Scientist: The target is RNA 2',3'-cyclic phosphodiesterase from a Candidatus Woesearchaeota archaeon: MIRLFIAIDLPKEIKSYLKVTQDEIIKKIDTRKTKIKWVAPKNIHQTLKFIGYIDETRLDDIKSKLKNIKFNNFKANLEKLSAFPTGNNIKVIFLEFKAPEIFTLKDKIDKELEGYGKEDDLFASHLTLGRLKSSQEKDKLSKILQEIKIEKKQFAINEITLFQSKLTKEGPIYTKIPF

The starting nanobody is: QVQLVESGGGLVQAGGSLRLSCAASGRTRYLAIVGWFRQAPGKEREIVGAISRAFGITYYADSVRGRVTISRDYAQNTVYLQMNSLKPEDTAVYYCAALLGFGVSGYPSPSVYDYWGQGTQVTVSS

A model of the two together, with the target as the first chain:
């Protein structure tokens, strides 16, 4: 059994900037009072489809279907730092980005890979930075997230990536699978 | 596009319960947040609660916390608002709204939502 997902991998510059953003949050919080499980910058990506565990003999079928997916290159624009929920209920911290064409790409992937993964998987354009474990200062955290300005950065989306995921004690390890 | 249709409104006695439904049709798999809003006469539209489909997390406004539950039925593309211990101040037109993608910042504000239902009246008598 092999665990697979399809994603947009991020340029190194963008991953470095996301690390800077995580560090800015860390500098402004009291880490004794606010506990966040951060996503390692190397693992930050935009998931397009989670396939899950499959028999390795089906890998070539998935690769063949992925080769059929064609799309015009498009740009994604980093927007703002956000949380869900906001206020006293924060659970996830993420960076929003705008790329309207990504929804058409998602639709193509879902149609081509019909029968793989869940039919009802949800999709939104976001880059998860961390998950709140606990906080005594959620109001302060909410204000910090609103005050941090995100630089206007743009990146190209010109390919999709097939990842194998392996879970470890130190977090997931992602390996690119060429197709 | 997406179409949203609310149902389940009506007249109920104070202390009673009501379940509102929001049926979604069209390209619903890209809806990141479904929110419930209400508007009382002479007041601005305000959030009641929201469910993030991407994170599987619900939010409830403080004014209704502990009295409402948001749930969904994936098979029917329907989001529910269960309201208990209703008070006369809960009287309003209740709206279902949906937010495309993941523009989650500002989700309490009606202005960021891409799609709206027509609304359903809830009247709570004393």
């Amino acid at each position: 059994m092999i665990r697979l997902f399809i994603a947009i991998d991020l340029p190194k510059e963008i991953k470095s900037y996301l690390k800077v953003t995580q560090d800015e949050i860390i500098k402004k919080i009291d880490t004794r009072k606010t506990k966040i499980k951060w996503v390692a910058p190397k693992n930050i990506h935009q998931t397009l489809k989670f396939i899950g565990y499959i028999d390795e003999t089906r890998l070539d079928d998935i690769k063949s279907k992925l080769k059929n997916i064609k799309f015009n290159n498009f740009k994604a624009n980093l927007e703002k730092l956000s949380a869900f929920p906001t206020g006293n209920n924060i659970k996830v911290i993420f960076l929003e980005f705008k790329a309207p064409e990504i929804f058409t790409l998602k639709d193509k992937i879902d149609k081509e890979l019909e029968g793989y993964g869940k039919e009802d998987d949800l999709f939104a354009s976001h880059l998860t930075l961390g998950r709140l474990k606990s906080s005594q200062e959620k109001d302060k955290l909410s204000k910090i997230l609103q005050e941090i300005k995100i630089e206007k950065k743009q990146f190209a989306i010109n390919e999709i990536t097939l990842f194998q995921s392996k879970l470890t004690k130190e977090g997931p390890i992602y390996t690119k699978i060429p197709f | 596009q997406v179409q949203l249709v609310e149902s389940g409104g009506g007249l109920v006695q104070a202390g009673g319960s009501l379940r509102l439904s929001c049926a979604a049709s069209g390209r619903t798999r890209y809806l990141a947040i479904v929110g419930w809003f209400r508007q009382a006469p002479g007041k601005e539209r305000e959030i009641v609660g929201a469910i993030s489909r991407a994170f599987g997390i619900t939010y409830y406004a403080d004014s209704v916390r502990g009295r409402v539950t948001i749930s969904r039925d994936y098979a029917q593309n329907t989001v529910y608002l269960q309201m208990n211990s209703l008070k006369p101040e809960d009287t309003a037109v209740y709206y279902c709204a949906a937010l495309l993608g993941f523009g989650v910042s500002g989700y309490p504000s009606p202005s960021v939502y891409d799609y709206w239902g027509q609304g359903t009246q809830v009247t709570v008598s004393s």

Colleague: All structures and outcomes here are computed predictions, untested by experiment.

Scientist: Numbering each chain sequentially, what does p.Arg29Lys/p.Ile51Leu/p.Phe102Leu do to the nanobody? Arg29 in CDR1 pairs with target Asp110, Ile51 in CDR2 has no lasting contact, and Phe102 in CDR3 meets target Phe94, Ala124 and His126.

Colleague: Predicted binding is about unchanged, so the start remains the incumbent. Lys29 keeps the positive charge, pairing with target Asp107 and Asp110, while Leu102 shifts to target Phe103.

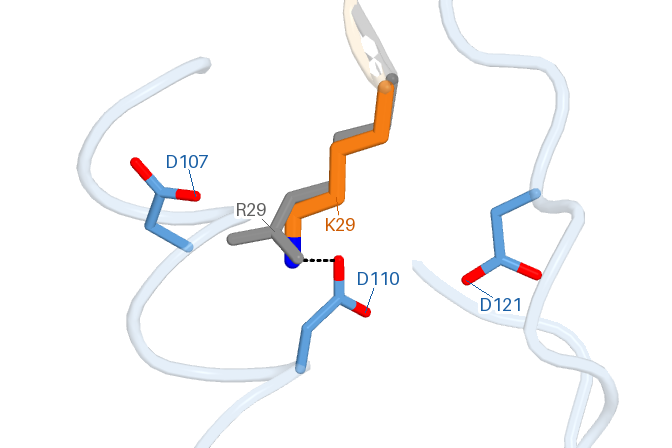
p.Arg29Lys near target Asp107, Asp110 and Asp121, with the old side chain gray, the new orange and target residues blue. In every panel, a dashed line is a polar contact in that particular model; the text goes by what most predictions agree on, which may be fewer bonds.

Scientist: And p.Ala32Gln/p.Ile57Leu? Ala32 in CDR1 grazes target Phe123 and Ala124; Ile57 in CDR2 rests on target Phe84, Pro85 and Lys91.

Colleague: The modelled interaction gets weaker. No reliable pose emerges, so the contacts offer no explanation.

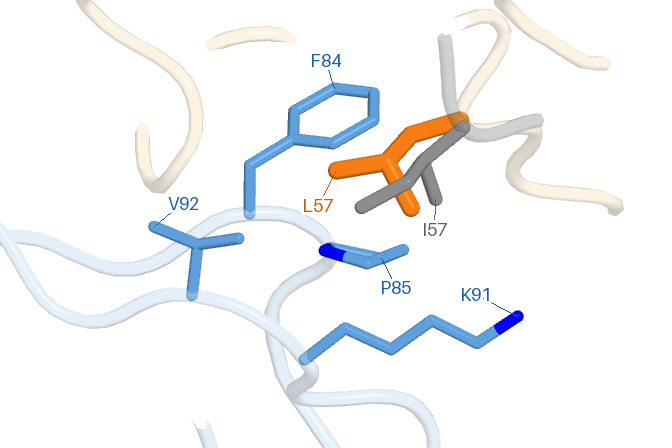
p.Ile57Leu overlaid on the earlier pose, beside target Phe84, Pro85, Lys91 and Val92.

Scientist: What about p.Ser52Thr/p.Ala54Tyr/p.Tyr107Ser? In CDR2, Ser52 touches target Phe84, and Ala54 brushes target Leu122 and Ala124. Tyr107 in CDR3 covers target Phe84, Pro85 and Thr86, hydrogen-bonding to the last one's backbone.

Colleague: It is predicted to bind worse, with uncertain placement. Losing the ring at 107 or crowding position 54 could be responsible.

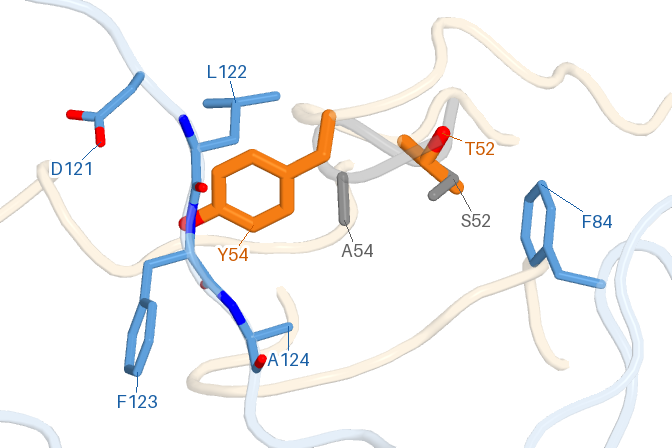
p.Ala54Tyr/p.Ser52Thr overlaid on the earlier pose, near target Phe84, Leu122 and Ala124.

Scientist: How does p.Ser105Val/p.Tyr107Phe fare? Ser105 in CDR3 hydrogen-bonds to target Glu96, and Tyr107 to target Thr86.

Colleague: The modelled interaction weakens, and no pose is dependable. Both replacements remove a hydroxyl, so lost hydrogen bonds are a plausible cause.

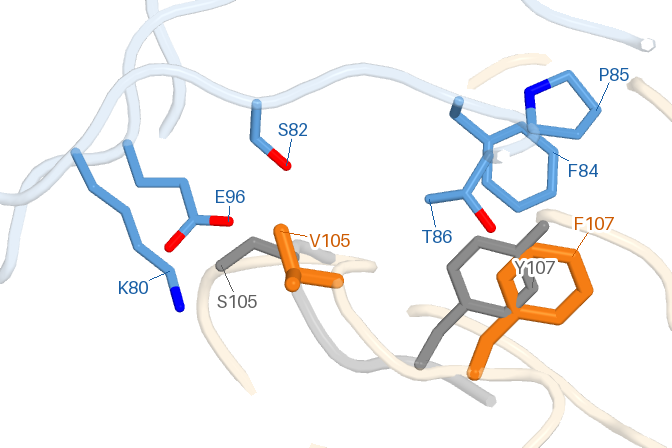
p.Tyr107Phe/p.Ser105Val near target Phe84, Thr86 and Glu96.

Scientist: Take p.Arg53Asn/p.Phe55Gln, in CDR2. Arg53 lies against target Leu122, and Phe55 against target Phe84, Val92, Phe94 and His126.

Colleague: Predicted binding is worse, without a settled pose. Polar glutamine may suit that largely hydrophobic patch poorly, though Asn53 could contribute.

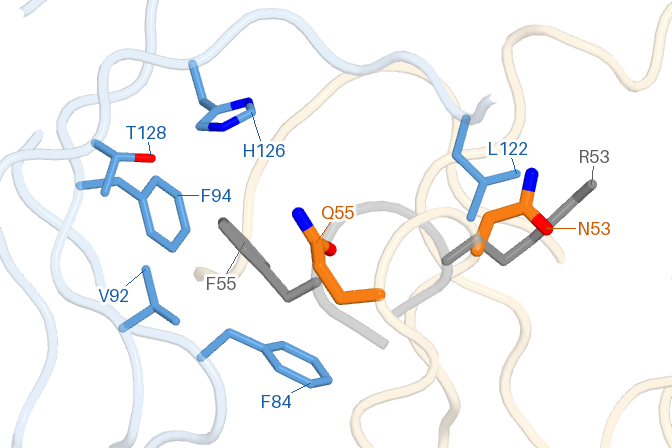
p.Phe55Gln/p.Arg53Asn overlaid on the earlier pose, near target Val92, Phe94, Leu122 and His126.

Scientist: What of p.Ala32Gln/p.Ser52Tyr/p.Arg53Leu? The old residues touch target Phe123 and Ala124 lightly, Phe84, and Leu122, respectively.

Colleague: The modelled interaction gets stronger, and this becomes the incumbent. Tyr52 contacts target Phe84, Phe94 and His126, hydrogen-bonding to the histidine. Gln32 bonds to the target's Phe123 backbone, while Leu53 only skims Leu122. The larger residues at 32 and 52 probably fill unused space, but the credit is joint. Gln32 also appeared in a weaker variant, so context seems to matter.

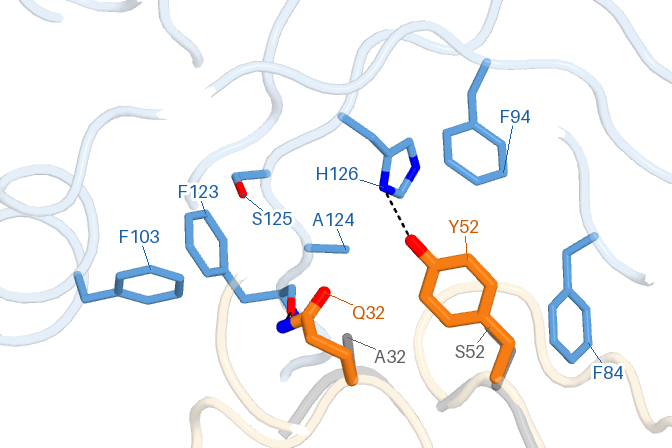
p.Ser52Tyr/p.Ala32Gln near target Phe84, Phe94, Phe123 and His126.

Scientist: On that incumbent, what does p.Arg29Leu/p.Thr58Ala do? Arg29 now forms salt bridges with target Asp107 and Asp110; Thr58 in CDR2 grazes target Phe84, Pro85 and Lys91.

Colleague: It is predicted to bind better, and both replacements carry forward. Leu29 lies against target Lys106 and Asp107, while Ala58 stays peripheral. Binder Tyr30 and Val104 lose hydrogen bonds, so the contacts hardly explain the gain. The salt bridges seem dispensable, perhaps because water competes for them.

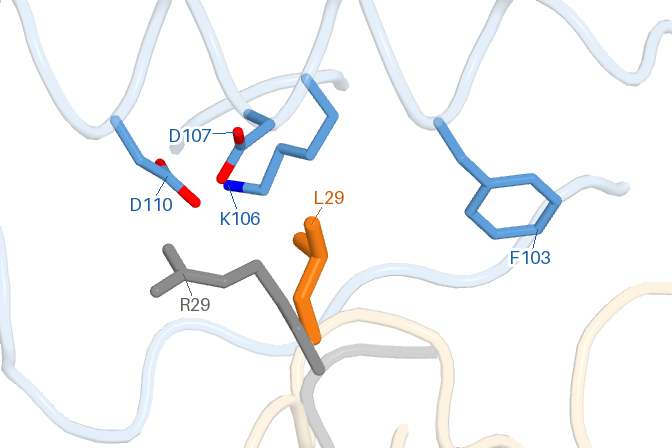
p.Arg29Leu near target Lys106, Asp107 and Asp110.

Scientist: Consider p.Tyr52Ile/p.Leu53Phe/p.Tyr107Leu. Tyr52 meets target Phe84, Phe94, Ala124 and His126; Leu53 now rests on target Leu122; Tyr107 holds target Phe84 and Thr86.

Colleague: The modelled interaction gets much weaker, with no trustworthy pose. Neither isoleucine nor leucine can supply tyrosine's ring or hydrogen bonds, which may explain it.

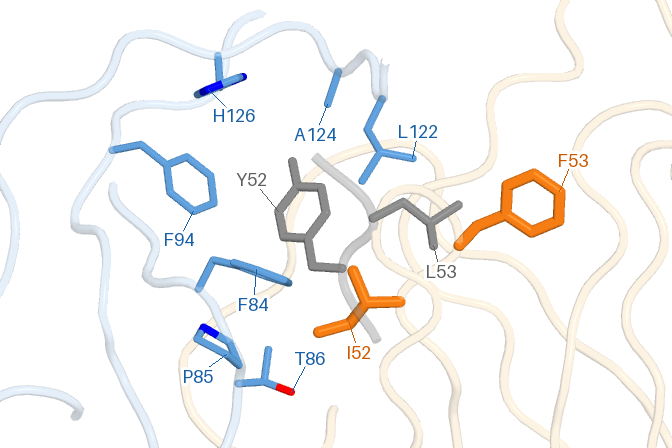
p.Tyr52Ile/p.Leu53Phe near target Phe84, Phe94, Leu122 and His126.

Scientist: And p.Tyr30Lys/p.Leu53Tyr? Tyr30 in CDR1 sits against target Phe103, and Leu53 against target Leu122.

Colleague: Predicted binding is far worse, and the placement is unresolved. Lysine may cover the phenylalanine poorly, or a ring at 53 may fit badly.

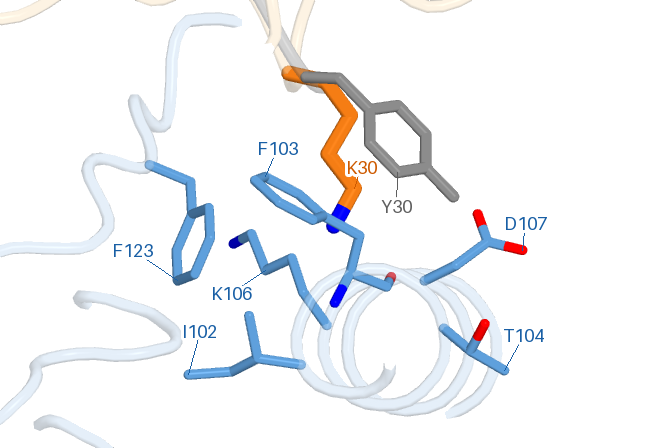
p.Tyr30Lys overlaid on the earlier pose, near target Phe103, Lys106 and Asp107.

Scientist: How about p.Arg27Tyr/p.Phe102Trp? Arg27 in CDR1 pairs with target Asp107 but sits near the like-charged Lys111. Phe102 now nestles among target Phe97, Lys98, Ala99, Pro100, Phe103 and Ser125.

Colleague: The modelled interaction is far weaker, with no convincing pose. Tryptophan may be too large for a site that tolerated leucine earlier, but the lost arginine charge could also matter.

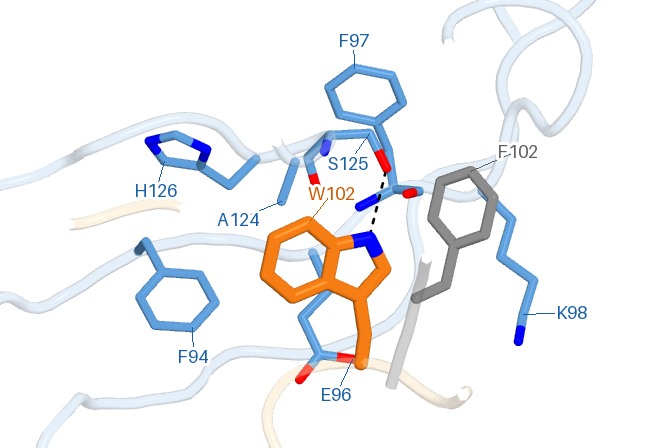
p.Phe102Trp near target Phe97, Lys98 and Ser125.

Scientist: Suppose we take p.Leu53Phe/p.Tyr107Leu, keeping Tyr52. Again the old residues touch target Leu122, and Phe84 and Thr86, respectively.

Colleague: It is predicted to bind far worse, again without a clear pose. This pair therefore suffices for a large loss, and the earlier trial cannot convict Ile52. Which of the two matters more remains open.

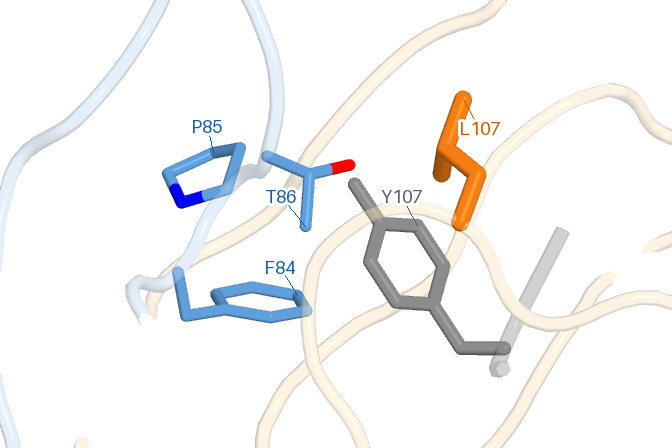
p.Tyr107Leu overlaid on the earlier pose, beside target Phe84, Pro85 and Thr86.

Scientist: What happens with p.Ile57Lys/p.Tyr107Pro? Ile57 contacts target Phe84, Pro85, Lys91 and Val92, and Tyr107 hydrogen-bonds to target Thr86.

Colleague: The modelled interaction weakens sharply, leaving the pose uncertain. Lys57 would bring positive charge near target Lys91, while proline removes the hydroxyl and may distort CDR3.

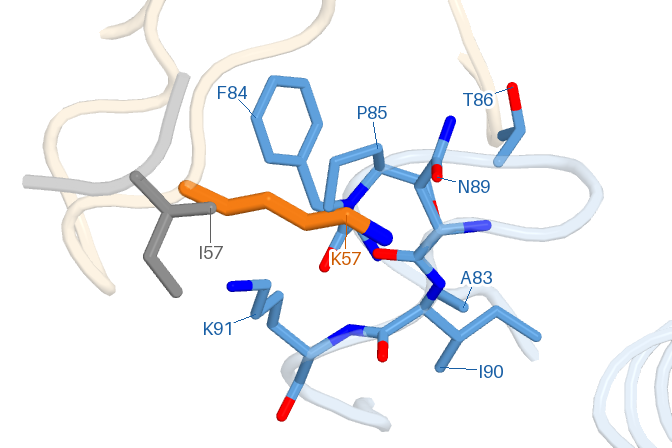
p.Ile57Lys overlaid on the earlier pose, near target Phe84, Pro85 and Lys91.

Scientist: And p.Ala50Asp/p.Tyr52Lys? Ala50 in CDR2 just reaches target Phe84, while Tyr52 lies on Phe84 and Phe94 and bonds to His126.

Colleague: Much worse predicted binding, with no credible pose. Burying charges against that aromatic surface is probably costly.

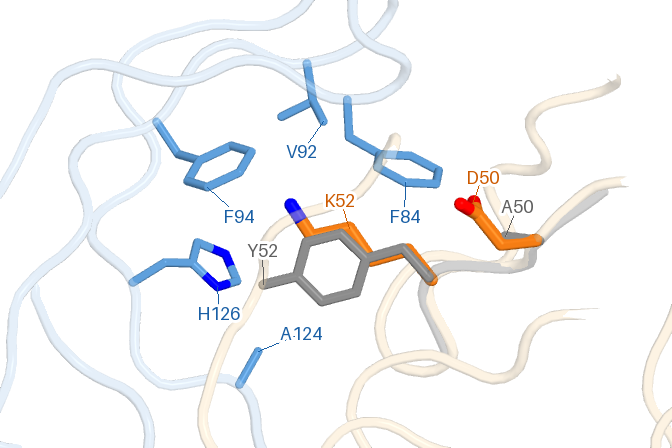
p.Tyr52Lys/p.Ala50Asp overlaid on the earlier pose, near target Phe84, Phe94 and His126.

Scientist: What about p.Phe55Tyr/p.Tyr59Thr/p.Gly103Pro? Phe55 touches target Val92, Phe94 and His126, and Tyr59 in CDR2 touches target Pro85. In CDR3, Gly103's backbone hydrogen-bonds to target Glu96.

Colleague: The modelled interaction gets much weaker. Yet Tyr55 adds hydrogen bonds to target His126 and Thr128, and Thr59 contacts target Phe84 and Pro85. Pro103, lacking an amide hydrogen, loses the Glu96 bond, and binder Phe102 loses target Ala99 and Pro100. A disturbed CDR3 may outweigh the additions.

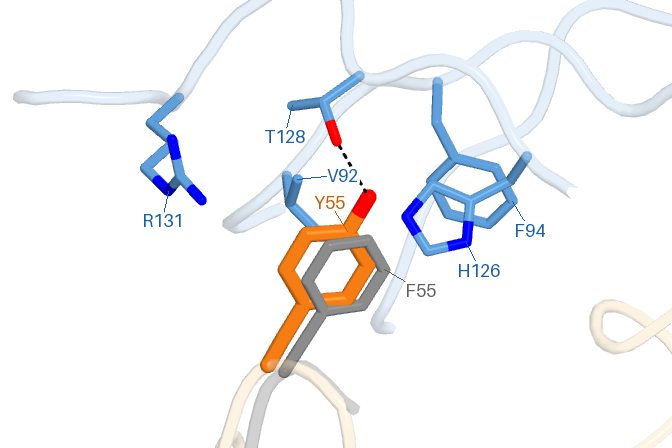
p.Phe55Tyr near target Val92, Phe94, His126 and Thr128.

Scientist: How does p.Leu29Pro/p.Ile57Leu do? Leu29 leans on target Lys106 and Asp107, and Ile57 on target Phe84, Pro85, Lys91 and Val92.

Colleague: It is predicted to bind better and becomes the incumbent. Pro29 touches the target only lightly, and Leu57 keeps all those partners except Pro85. Binder Gln32 gains hydrogen bonds to target Ser125, and binder Ile33 regains target Phe84. Proline may favorably shape CDR1, though neither replacement is isolated. Leu57 and Gln32 fared worse together on the starting design, so the intervening changes probably matter.

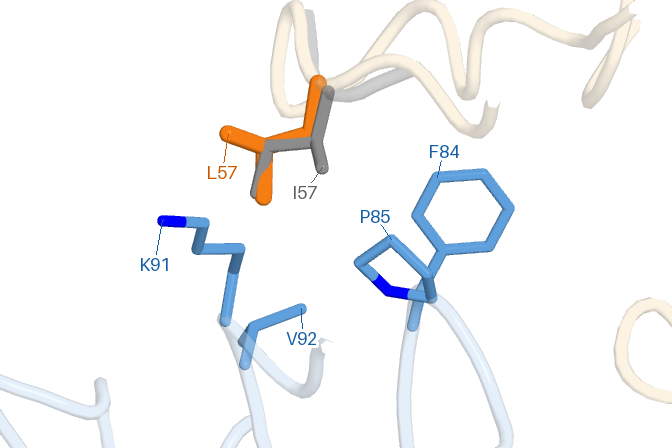
p.Ile57Leu near target Phe84, Pro85, Lys91 and Val92.

Scientist: And p.Phe55Ile/p.Gly103Asn? Phe55 now meets target Val92, His126 and Arg131, while Gly103 still bonds to target Glu96.

Colleague: The modelled interaction becomes far weaker. Ile55 retains only Val92, and Asn103 bonds to target Lys80 instead of Glu96. Binder Gln32 and Gly101 lose hydrogen bonds to target Ser125. Both trials replacing Gly103 lose the Glu96 bond, suggesting the loop needs glycine, but both also change Phe55.

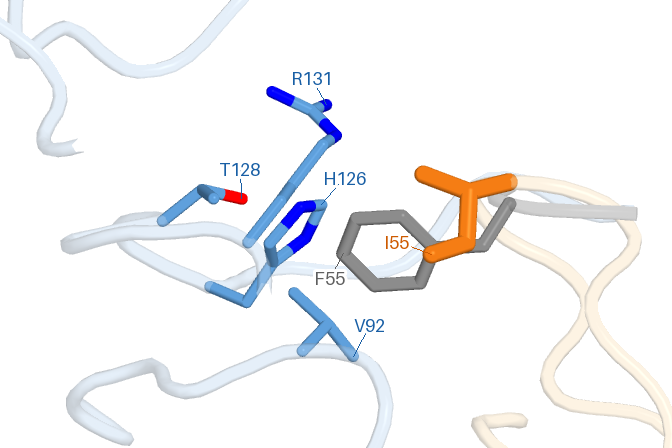
p.Phe55Ile near target Val92, His126 and Arg131.

Scientist: Which design is best overall?

Colleague: The incumbent, carrying p.Arg29Pro/p.Ala32Gln/p.Ser52Tyr/p.Arg53Leu/p.Ile57Leu/p.Thr58Ala. It is predicted to bind far better than the start, with moderate confidence in the interface. Its sequence is: QVQLVESGGGLVQAGGSLRLSCAASGRTPYLQIVGWFRQAPGKEREIVGAIYLAFGLAYYADSVRGRVTISRDYAQNTVYLQMNSLKPEDTAVYYCAALLGFGVSGYPSPSVYDYWGQGTQVTVSS

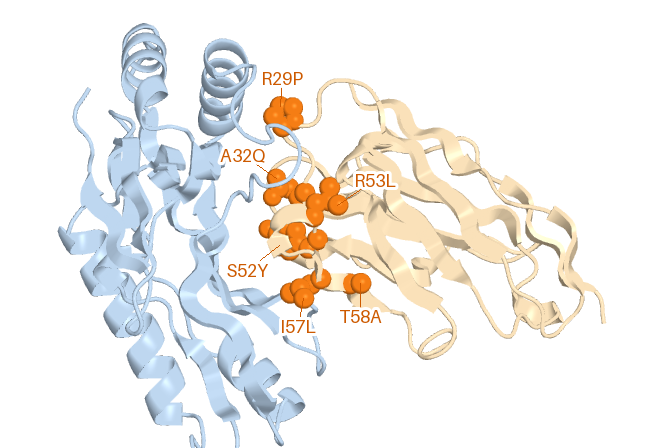
The whole final complex, with the target pale blue, the binder pale orange and side chains differing from the start as orange spheres.

Scientist: So what does this target want from a binder?

Colleague: The predictions favor aromatic and aliphatic cover for the target's strand surface around Phe84, Val92, Phe94 and His126, supplied by binder Tyr52, Phe55 and Leu57. Binder Tyr30 and Phe102 cover target Phe103. Hydrogen bonds surround this core: binder Gln32 to target Phe123 and Ser125, Gly103 and Ser105 to target Glu96, and Tyr107 to target Thr86. Binder position 29 needs no charge.

They disfavor charges at binder positions 50, 52 and 57, rings at 53, tryptophan at 102, and replacing Phe55, Gly103 or Tyr107. Every trial combines replacements, so each single-position preference remains an inference.